# Antibody recognition of a ricin-domain surface

The surface covered by this antibody Fv belongs to a RICIN domain-containing protein from Actinomycetes. It consists mostly of loops, where tryptophan and aliphatic side chains lie among polar and charged ones. All structures and binding outcomes here are computed predictions, not measurements.

Target sequence: MAAGVLVYSHASGGRCVDIVGDKGKDGSPLEIWDCNGHNWQKWDFRSDGTARSMGLCMDIAWASTENGAVIQLAKCNGGWAQKFKVNSSHDLVNTAIGKCVDVKDTGTANGTRLQLWTCNGQDNQKWSKR

Starting antibody: VH: EVQLVESGGGLVQPGGSLRLSCAASGFTISDSFIHWVRQAPGKGLEWVASIFAENGITSYADSVKGRFTISADTSKNTAYLQMNSLRAEDTAVYYCARILSYHPHYWGQGTLVTVSS VL: DIQMTQSPSSLSASVGDRVTITCRASQSIGDILAWYQQKPGKAPKLLIYSASSLASGVPSRFSGSRSGTDFTLTISSLQPEDFATYYCQQGVDIRLTFGQGTKVEIK

Backbone model:
Amino acid sequence: MAAGVLVYSHASGGRCVDIVGDKGKDGSPLEIWDCNGHNWQKWDFRSDGTARSMGLCMDIAWASTENGAVIQLAKCNGGWAQKFKVNSSHDLVNTAIGKCVDVKDTGTANGTRLQLWTCNGQDNQKWSKR
Amino acid sequence: EVQLVESGGGLVQPGGSLRLSCAASGFTISDSFIHWVRQAPGKGLEWVASIFAENGITSYADSVKGRFTISADTSKNTAYLQMNSLRAEDTAVYYCARILSYHPHYWGQGTLVTVSS
Amino acid sequence: DIQMTQSPSSLSASVGDRVTITCRASQSIGDILAWYQQKPGKAPKLLIYSASSLASGVPSRFSGSRSGTDFTLTISSLQPEDFATYYCQQGVDIRLTFGQGTKVEIK
């Protein structure tokens, strides 16, 4: 049984951060999906600032700083684009640039992709660990 | 065309202060990291400080913490390095740079800071 | 901090020689490594970014490669204008670190 927590949205009926394709594959986009407790929904928030699932890291694609950047799973590289935490305001934030993991277009459906966006306090940017 | 132009270097006595400017053109600094990197005479390159200008998140090398302050004025598309309590070992050419993970990097021409009695 | 160990610190070579300079990162940095050329009195000039991507205007005799945490800059046939100091730089962390430099001198 793999260690880790589920990360669920405060919007969308509490759906979880999920890896598209349900595999530990470098470059897989992240999405929301009904919480199922499988390894591709379990995240280990490490003391080095990384959030890991299936041996890989939550990552801003191409180390982009721009709103709309893809949030994905990638090989861990120690970089700033892989530093994430859930803060006391329930933001899932990249700590290097202070931007939030955002459910795209305020979508609620299974399969809705995650993106980087300026923190705005809306429920589609609010997350809790379970 | 992306350009970075440093200014504000000069001769200053130990314990003194100096403010460097890094004027950017050809891109908007608000969503970029801007770095200051220095090079003492005859020595290698040493990172000094960085800012993510949109929200003012800063990082500093241990050798300058508490003495230097990096800042940005996005309305002027300009970053600054305020240098206080200057020491002889701060003597260097100071470069500002826009450095990206997967895209070309851009450096200014440098500005010389000399700290001498 | 991520340490970049660059070697050699200097080398002597003749025009036409193949030159190889290496950097080793103290941890995985992916491909987020740059190579610079610097001549006296000038700012560093970017040669390679993203481990192997040639910067605009840089001659094709320059190339970069990676094997794990080992990175290599190669000059396939050294030219008179290539006598300079070369630096590697990791940009994966905000706290940038540079190799100590390799001075390439005429033999």

Numbering runs sequentially along each chain, and residues without a heavy-chain or light-chain label belong to the target. Each design is made from, and compared with, the best so far, called the incumbent.

## Heavy-chain contacts around target Ile97

The first design combines heavy-chain Phe33→Ile + Phe52→Leu with light-chain Ser28→Gly + Ile29→Leu. Both phenylalanines rest on Ile97, the former also on Trp80 and the latter on Thr65, while the light-chain pair grazes the Asn77 region. This binder is predicted to stick far worse than the incumbent. No reliable pose emerges, though the loss of two broad aromatic contacts is a plausible cause.

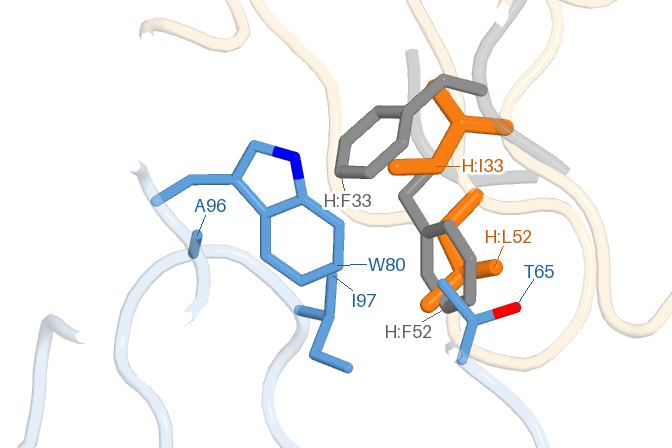
Heavy-chain Phe33→Ile + Phe52→Leu, with old side chains gray, new ones orange, and target Thr65, Trp80 and Ile97 blue. Each close-up shows one of several predicted models, with close polar atoms joined by dashes; a bond that most other predictions lack is treated as absent in the text.

Heavy-chain Phe52→Trp + Asn55→Leu with light-chain Ile32→Val alters, respectively, the ring on Thr65 and Ile97, a hydrogen bond to the Ile97 backbone, and a faint Asn77 contact. On this prediction, the mutations would make binding far weaker. The complex cannot be placed confidently, but leucine's side chain cannot form that bond, and tryptophan may crowd the site.

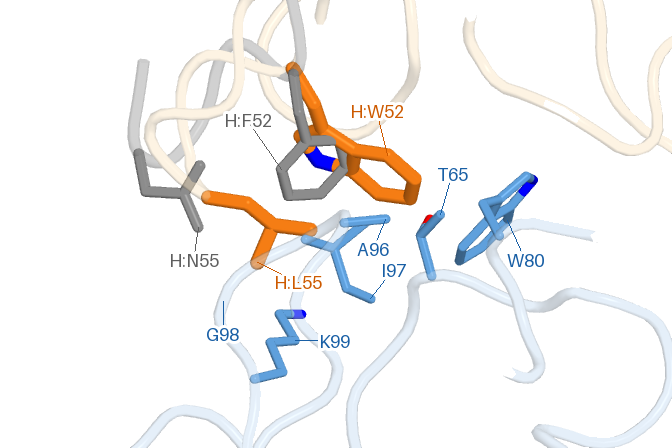
Heavy-chain Phe52→Trp + Asn55→Leu, overlaid on the earlier pose near target Thr65 and Ile97.

## The target's Trp80 and Trp62 loops

Light-chain Val92→Leu enlarges a CDR-L3 residue that lies against Asn77 and Gly79 and shares a backbone hydrogen bond with Trp80. The computed effect on binding is about neutral, and valine stays. Leucine keeps the packing but loses the bond, while heavy-chain Ile57 gains contact with Ala96.

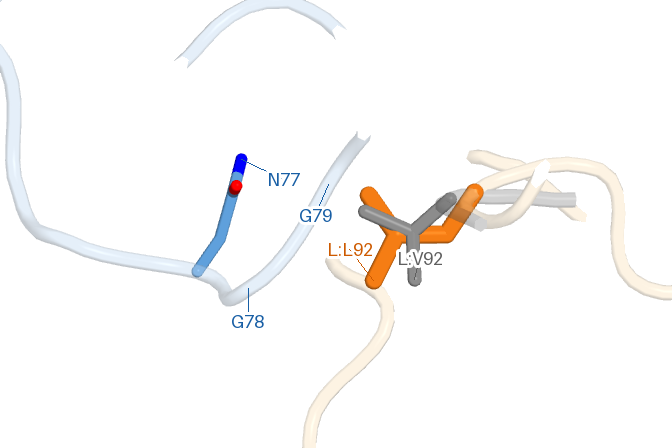
Light-chain Val92→Leu beside target Asn77, Gly78 and Gly79.

Heavy-chain Tyr102→Leu with light-chain Ile29→Pro + Ile94→Thr replaces a CDR-H3 ring lying on Trp62 and Ala63, a marginal neighbor of Asn77, and a packing partner of Trp80. Predicted affinity is far lower than the incumbent's. Without a trustworthy pose, reduced hydrophobic contact and a loop distorted by proline both remain possible causes.

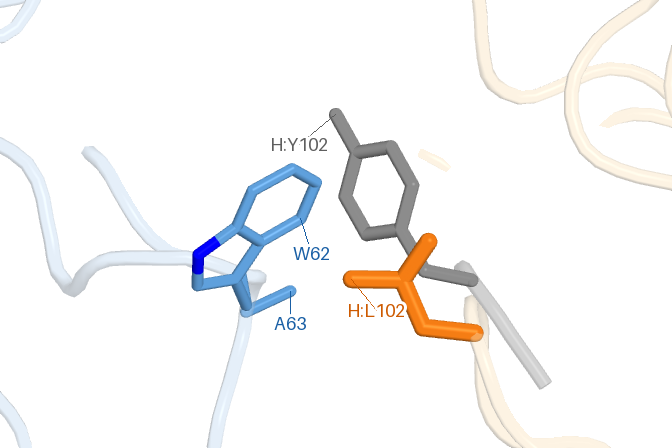
Heavy-chain Tyr102→Leu, overlaid on the earlier pose near target Trp62 and Ala63.

Heavy-chain Tyr102→Asn changes the same ring, now alongside light-chain Gln27→Gly + Ser28→Asp + Ile29→Met, at CDR-L1 positions that skim Cys76 to Gly78. The binder bearing these mutations is expected to hold far worse than the incumbent. Its placement is uncertain too. The missing tyrosine, shared with the previous design, is a suspect, although neither design isolates it.

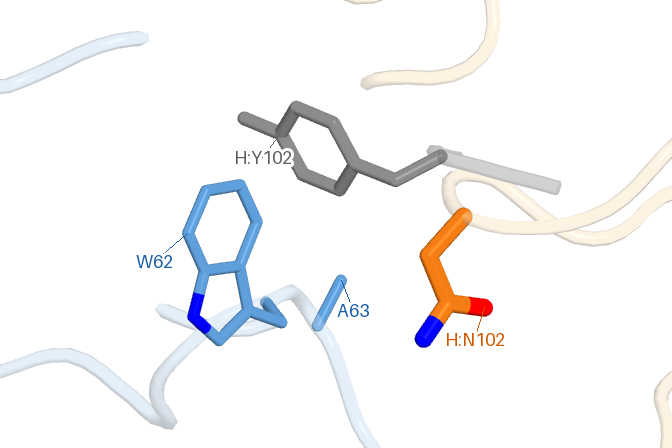
Heavy-chain Tyr102→Asn, overlaid on the earlier pose near target Trp62 and Ala63.

Light-chain Ile29→Met alone changes a residue that only brushes Asn77. As modelled, it would leave binding much the same, and it is not retained. Methionine is equally peripheral, which suggests that the preceding loss involves the other three mutations.

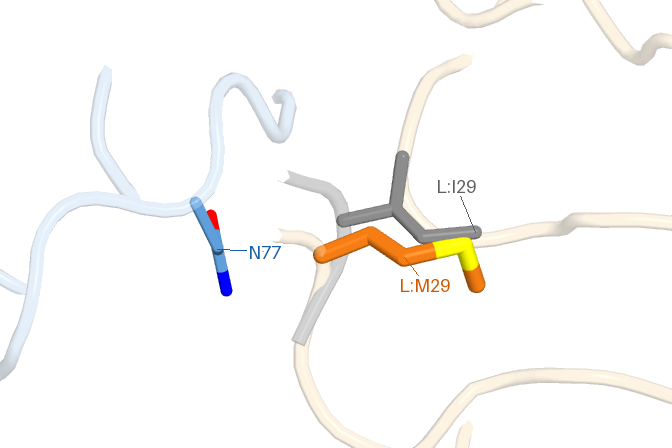
Light-chain Ile29→Met beside target Asn77.

Light-chain Val92→Ala shortens the side chain lying on Asn77 and Gly79. The predicted effect is favorable, and this design becomes the incumbent. Alanine gives up that packing but keeps the backbone bond to Trp80, perhaps letting the loops meet with less strain. Heavy-chain Ile57 also reaches Ala96, but it does so in both neutral designs, so that contact is an unlikely explanation.

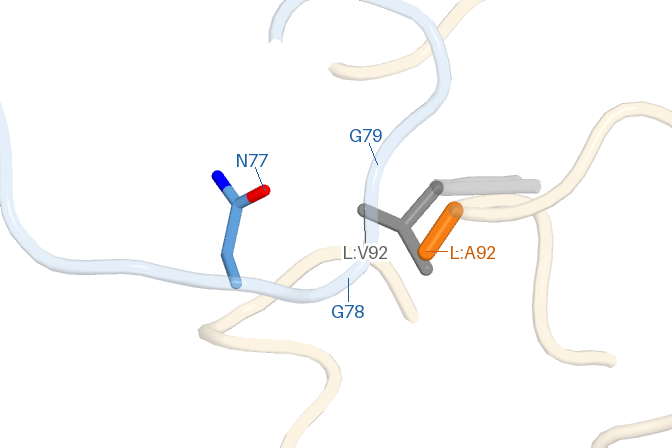
Light-chain Val92→Ala beside target Asn77, Gly78 and Gly79.

## Target Trp80, Ala96 and Asn77

Heavy-chain Phe33→Leu + Ile99→Leu comes with light-chain Ile94→Leu. In the incumbent, the phenylalanine touches Trp80, Ala96 and Ile97, the heavy-chain isoleucine has no steady partner, and the light-chain isoleucine meets Trp80. Modelled affinity is higher, and all three mutations are carried forward.

Heavy-chain Leu33 now spans Thr65, Trp80 and Ile97, heavy-chain Leu99 just reaches Trp80, and light-chain Leu94 covers Trp80 and Ala96. Heavy-chain Phe52 and Glu54 gain packing against Lys99, and the glutamate hydrogen-bonds to Thr118, while heavy-chain Ile57 and Tyr102 lose Ala96 and Trp62, respectively. The leucines may reseat the antibody on this hydrophobic patch, but none can be credited alone.

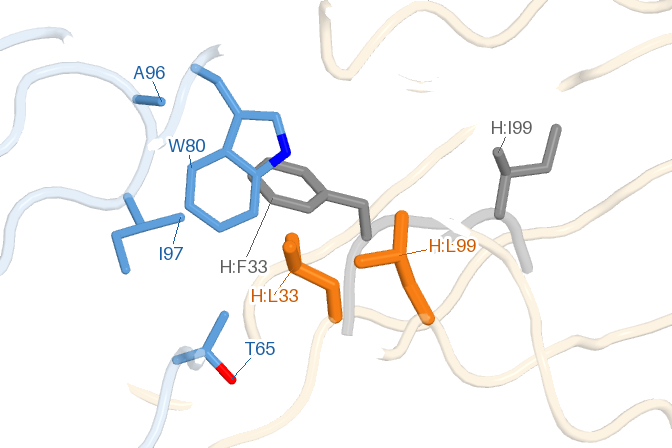
Heavy-chain Phe33→Leu + Ile99→Leu among target Thr65, Trp80, Ala96 and Ile97.

Light-chain Ile32→Leu moves the branch point of a side chain resting on Asn77. On this prediction, binding would be weaker, so the incumbent stands. Leucine only skims Asn77 and Gly79, and heavy-chain Tyr102 loses contact with Trp80, suggesting looser packing along this target loop.

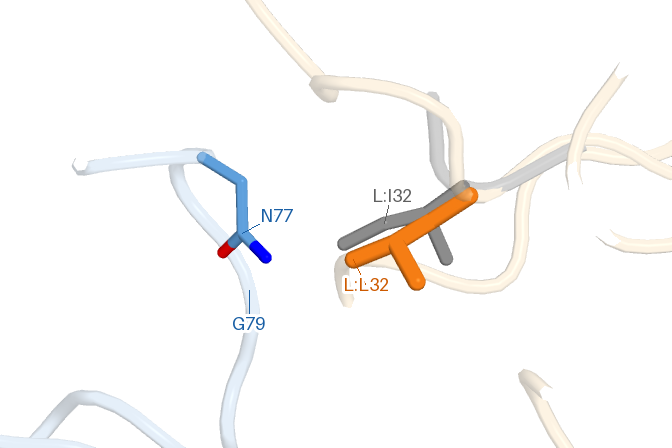
Light-chain Ile32→Leu beside target Asn77 and Gly79.

## Around target Thr65 and Glu66

Heavy-chain Phe52→Ile + Arg98→Tyr with light-chain Ile29→Gly replaces the ring on Thr65, Ile97 and Lys99, a salt-bridge partner of Glu66, and a slight Asn77 contact. The computed effect is strongly detrimental. There is no dependable pose to interpret, but losing the ring, the positive charge or both could be responsible.

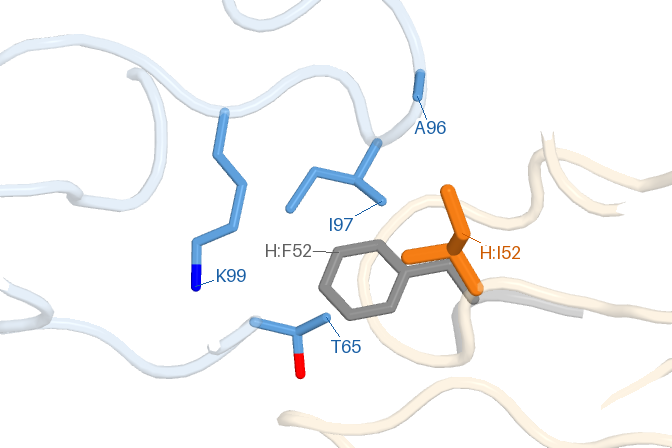
Heavy-chain Phe52→Ile, overlaid on the earlier pose near target Thr65, Ile97 and Lys99.

Heavy-chain Thr28→Ser removes a methyl group from a CDR-H1 residue with no lasting target contact. Expected affinity is similar, and threonine stays. Serine also finds no partner, which probably explains the indifference.

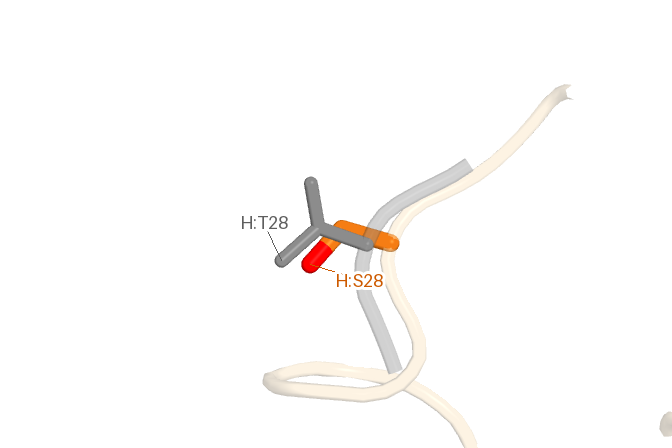
Heavy-chain Thr28→Ser, with no target residue near enough to draw.

Heavy-chain Asp31→Ser + Pro104→Leu accompanies light-chain Ile32→Leu + Ala55→Gln. The aspartate bonds through its backbone to Thr65 but sits near the like-charged Glu66. The isoleucine rests on Asn77, and the other two have no stable contact. This binder is predicted to stick better than the incumbent and replaces it.

Heavy-chain Ser31 keeps the backbone bond and adds a hydrogen bond to Glu66, while light-chain Leu32 lies against Asn77 and the remaining pair still lacks contacts. Exchanging repulsion for a hydrogen bond is the likeliest benefit, particularly as the light-chain leucine is unfavorable alone, but no design isolates the serine.

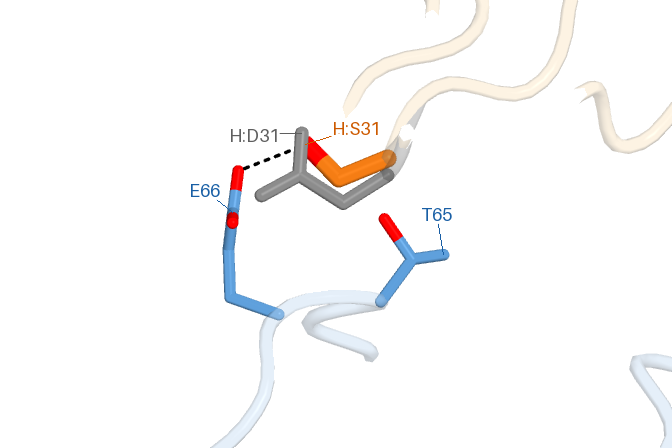
Heavy-chain Asp31→Ser beside target Thr65 and Glu66.

## The target backbone at Ala96 and Cys76

Heavy-chain Phe52→Leu + Ile57→Trp + Leu99→Arg changes the ring on Thr65, Ile97 and Lys99, another partner of Ile97, and a leucine now settled against Trp80. As modelled, the mutations would weaken binding, and they are dropped. Tryptophan bonds to the Ala96 backbone and arginine still meets Trp80, but heavy-chain Leu52 misses Lys99. Heavy-chain Leu33 also loses Trp80 and Ile97, and heavy-chain Ser31 its bond to Glu66. These losses probably outweigh the new bond.

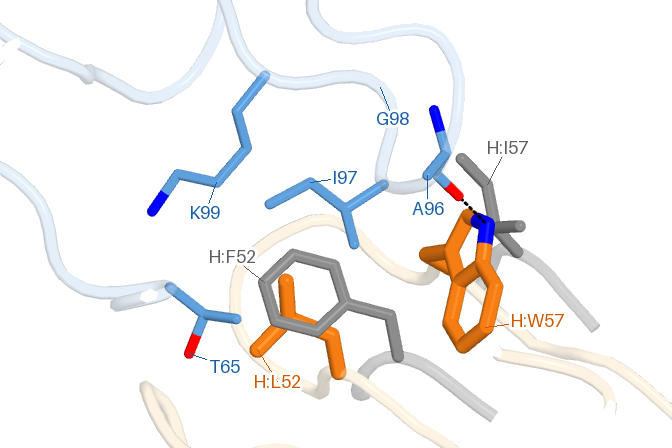
Heavy-chain Phe52→Leu + Ile57→Trp near target Thr65, Ala96, Ile97 and Lys99.

Light-chain Gly30→Asn + Gly91→Ala + Ala92→Gly alters two glycines that graze Asn77 and Trp80, respectively, and the alanine bonded to the Trp80 backbone. The predicted effect is detrimental, so the incumbent remains. Asparagine bonds to the Cys76 backbone and lies against Asn77, and the Trp80 bond survives. The contacts therefore do not explain the result, although moving glycines may change the loops' preferred shapes.

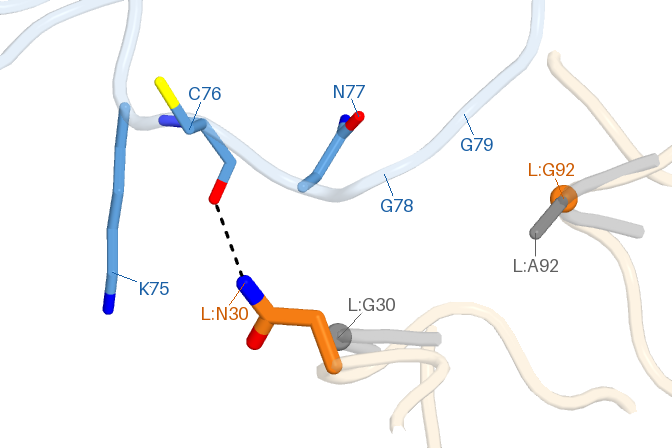
Light-chain Gly30→Asn + Ala92→Gly near target Cys76, Asn77 and Gly79.

## The whole interface

The best design carries heavy-chain Asp31→Ser + Phe33→Leu + Ile99→Leu + Pro104→Leu and light-chain Ile32→Leu + Ala55→Gln + Val92→Ala + Ile94→Leu. Its interface is modelled with confidence, and it is predicted to bind far better than the starting antibody.

Final antibody: VH: EVQLVESGGGLVQPGGSLRLSCAASGFTISSSLIHWVRQAPGKGLEWVASIFAENGITSYADSVKGRFTISADTSKNTAYLQMNSLRAEDTAVYYCARLLSYHLHYWGQGTLVTVSS VL: DIQMTQSPSSLSASVGDRVTITCRASQSIGDLLAWYQQKPGKAPKLLIYSASSLQSGVPSRFSGSRSGTDFTLTISSLQPEDFATYYCQQGADLRLTFGQGTKVEIK

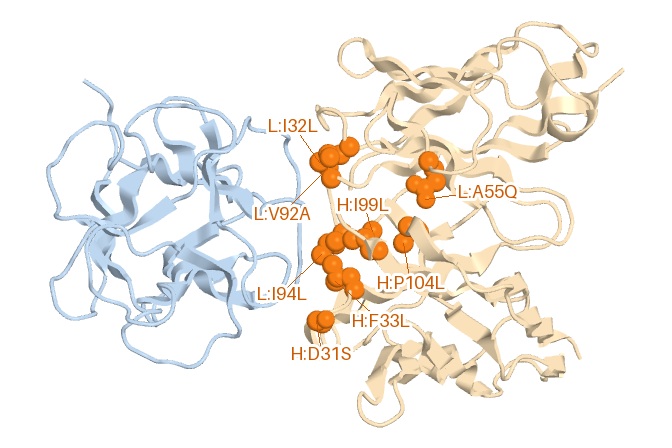
The final complex, with the target pale blue, the binder pale orange, and side chains that differ from the start as orange spheres.

The predictions favor a hydrophobic cover over target Trp80, Ala96 and Ile97, built from leucines at heavy-chain 33 and 99 and light-chain 94, together with heavy-chain Phe52, Ile57 and Tyr102. At light-chain 92 they prefer a small alanine that preserves the backbone bond to Trp80. Around this center, the favored design has complementary polar groups: heavy-chain Ser31 for Glu66, heavy-chain Glu54 for Lys99 and Thr118, and heavy-chain Asn55 and Ser101 for the backbones of Ile97 and Trp62.

On evidence from combined mutations only, the predictions discourage an acidic side chain beside Glu66 and the replacement of heavy-chain Phe52, Asn55, Arg98 or Tyr102. They also argue against gaining a peripheral hydrogen bond at the cost of packing around Trp80 and Ile97.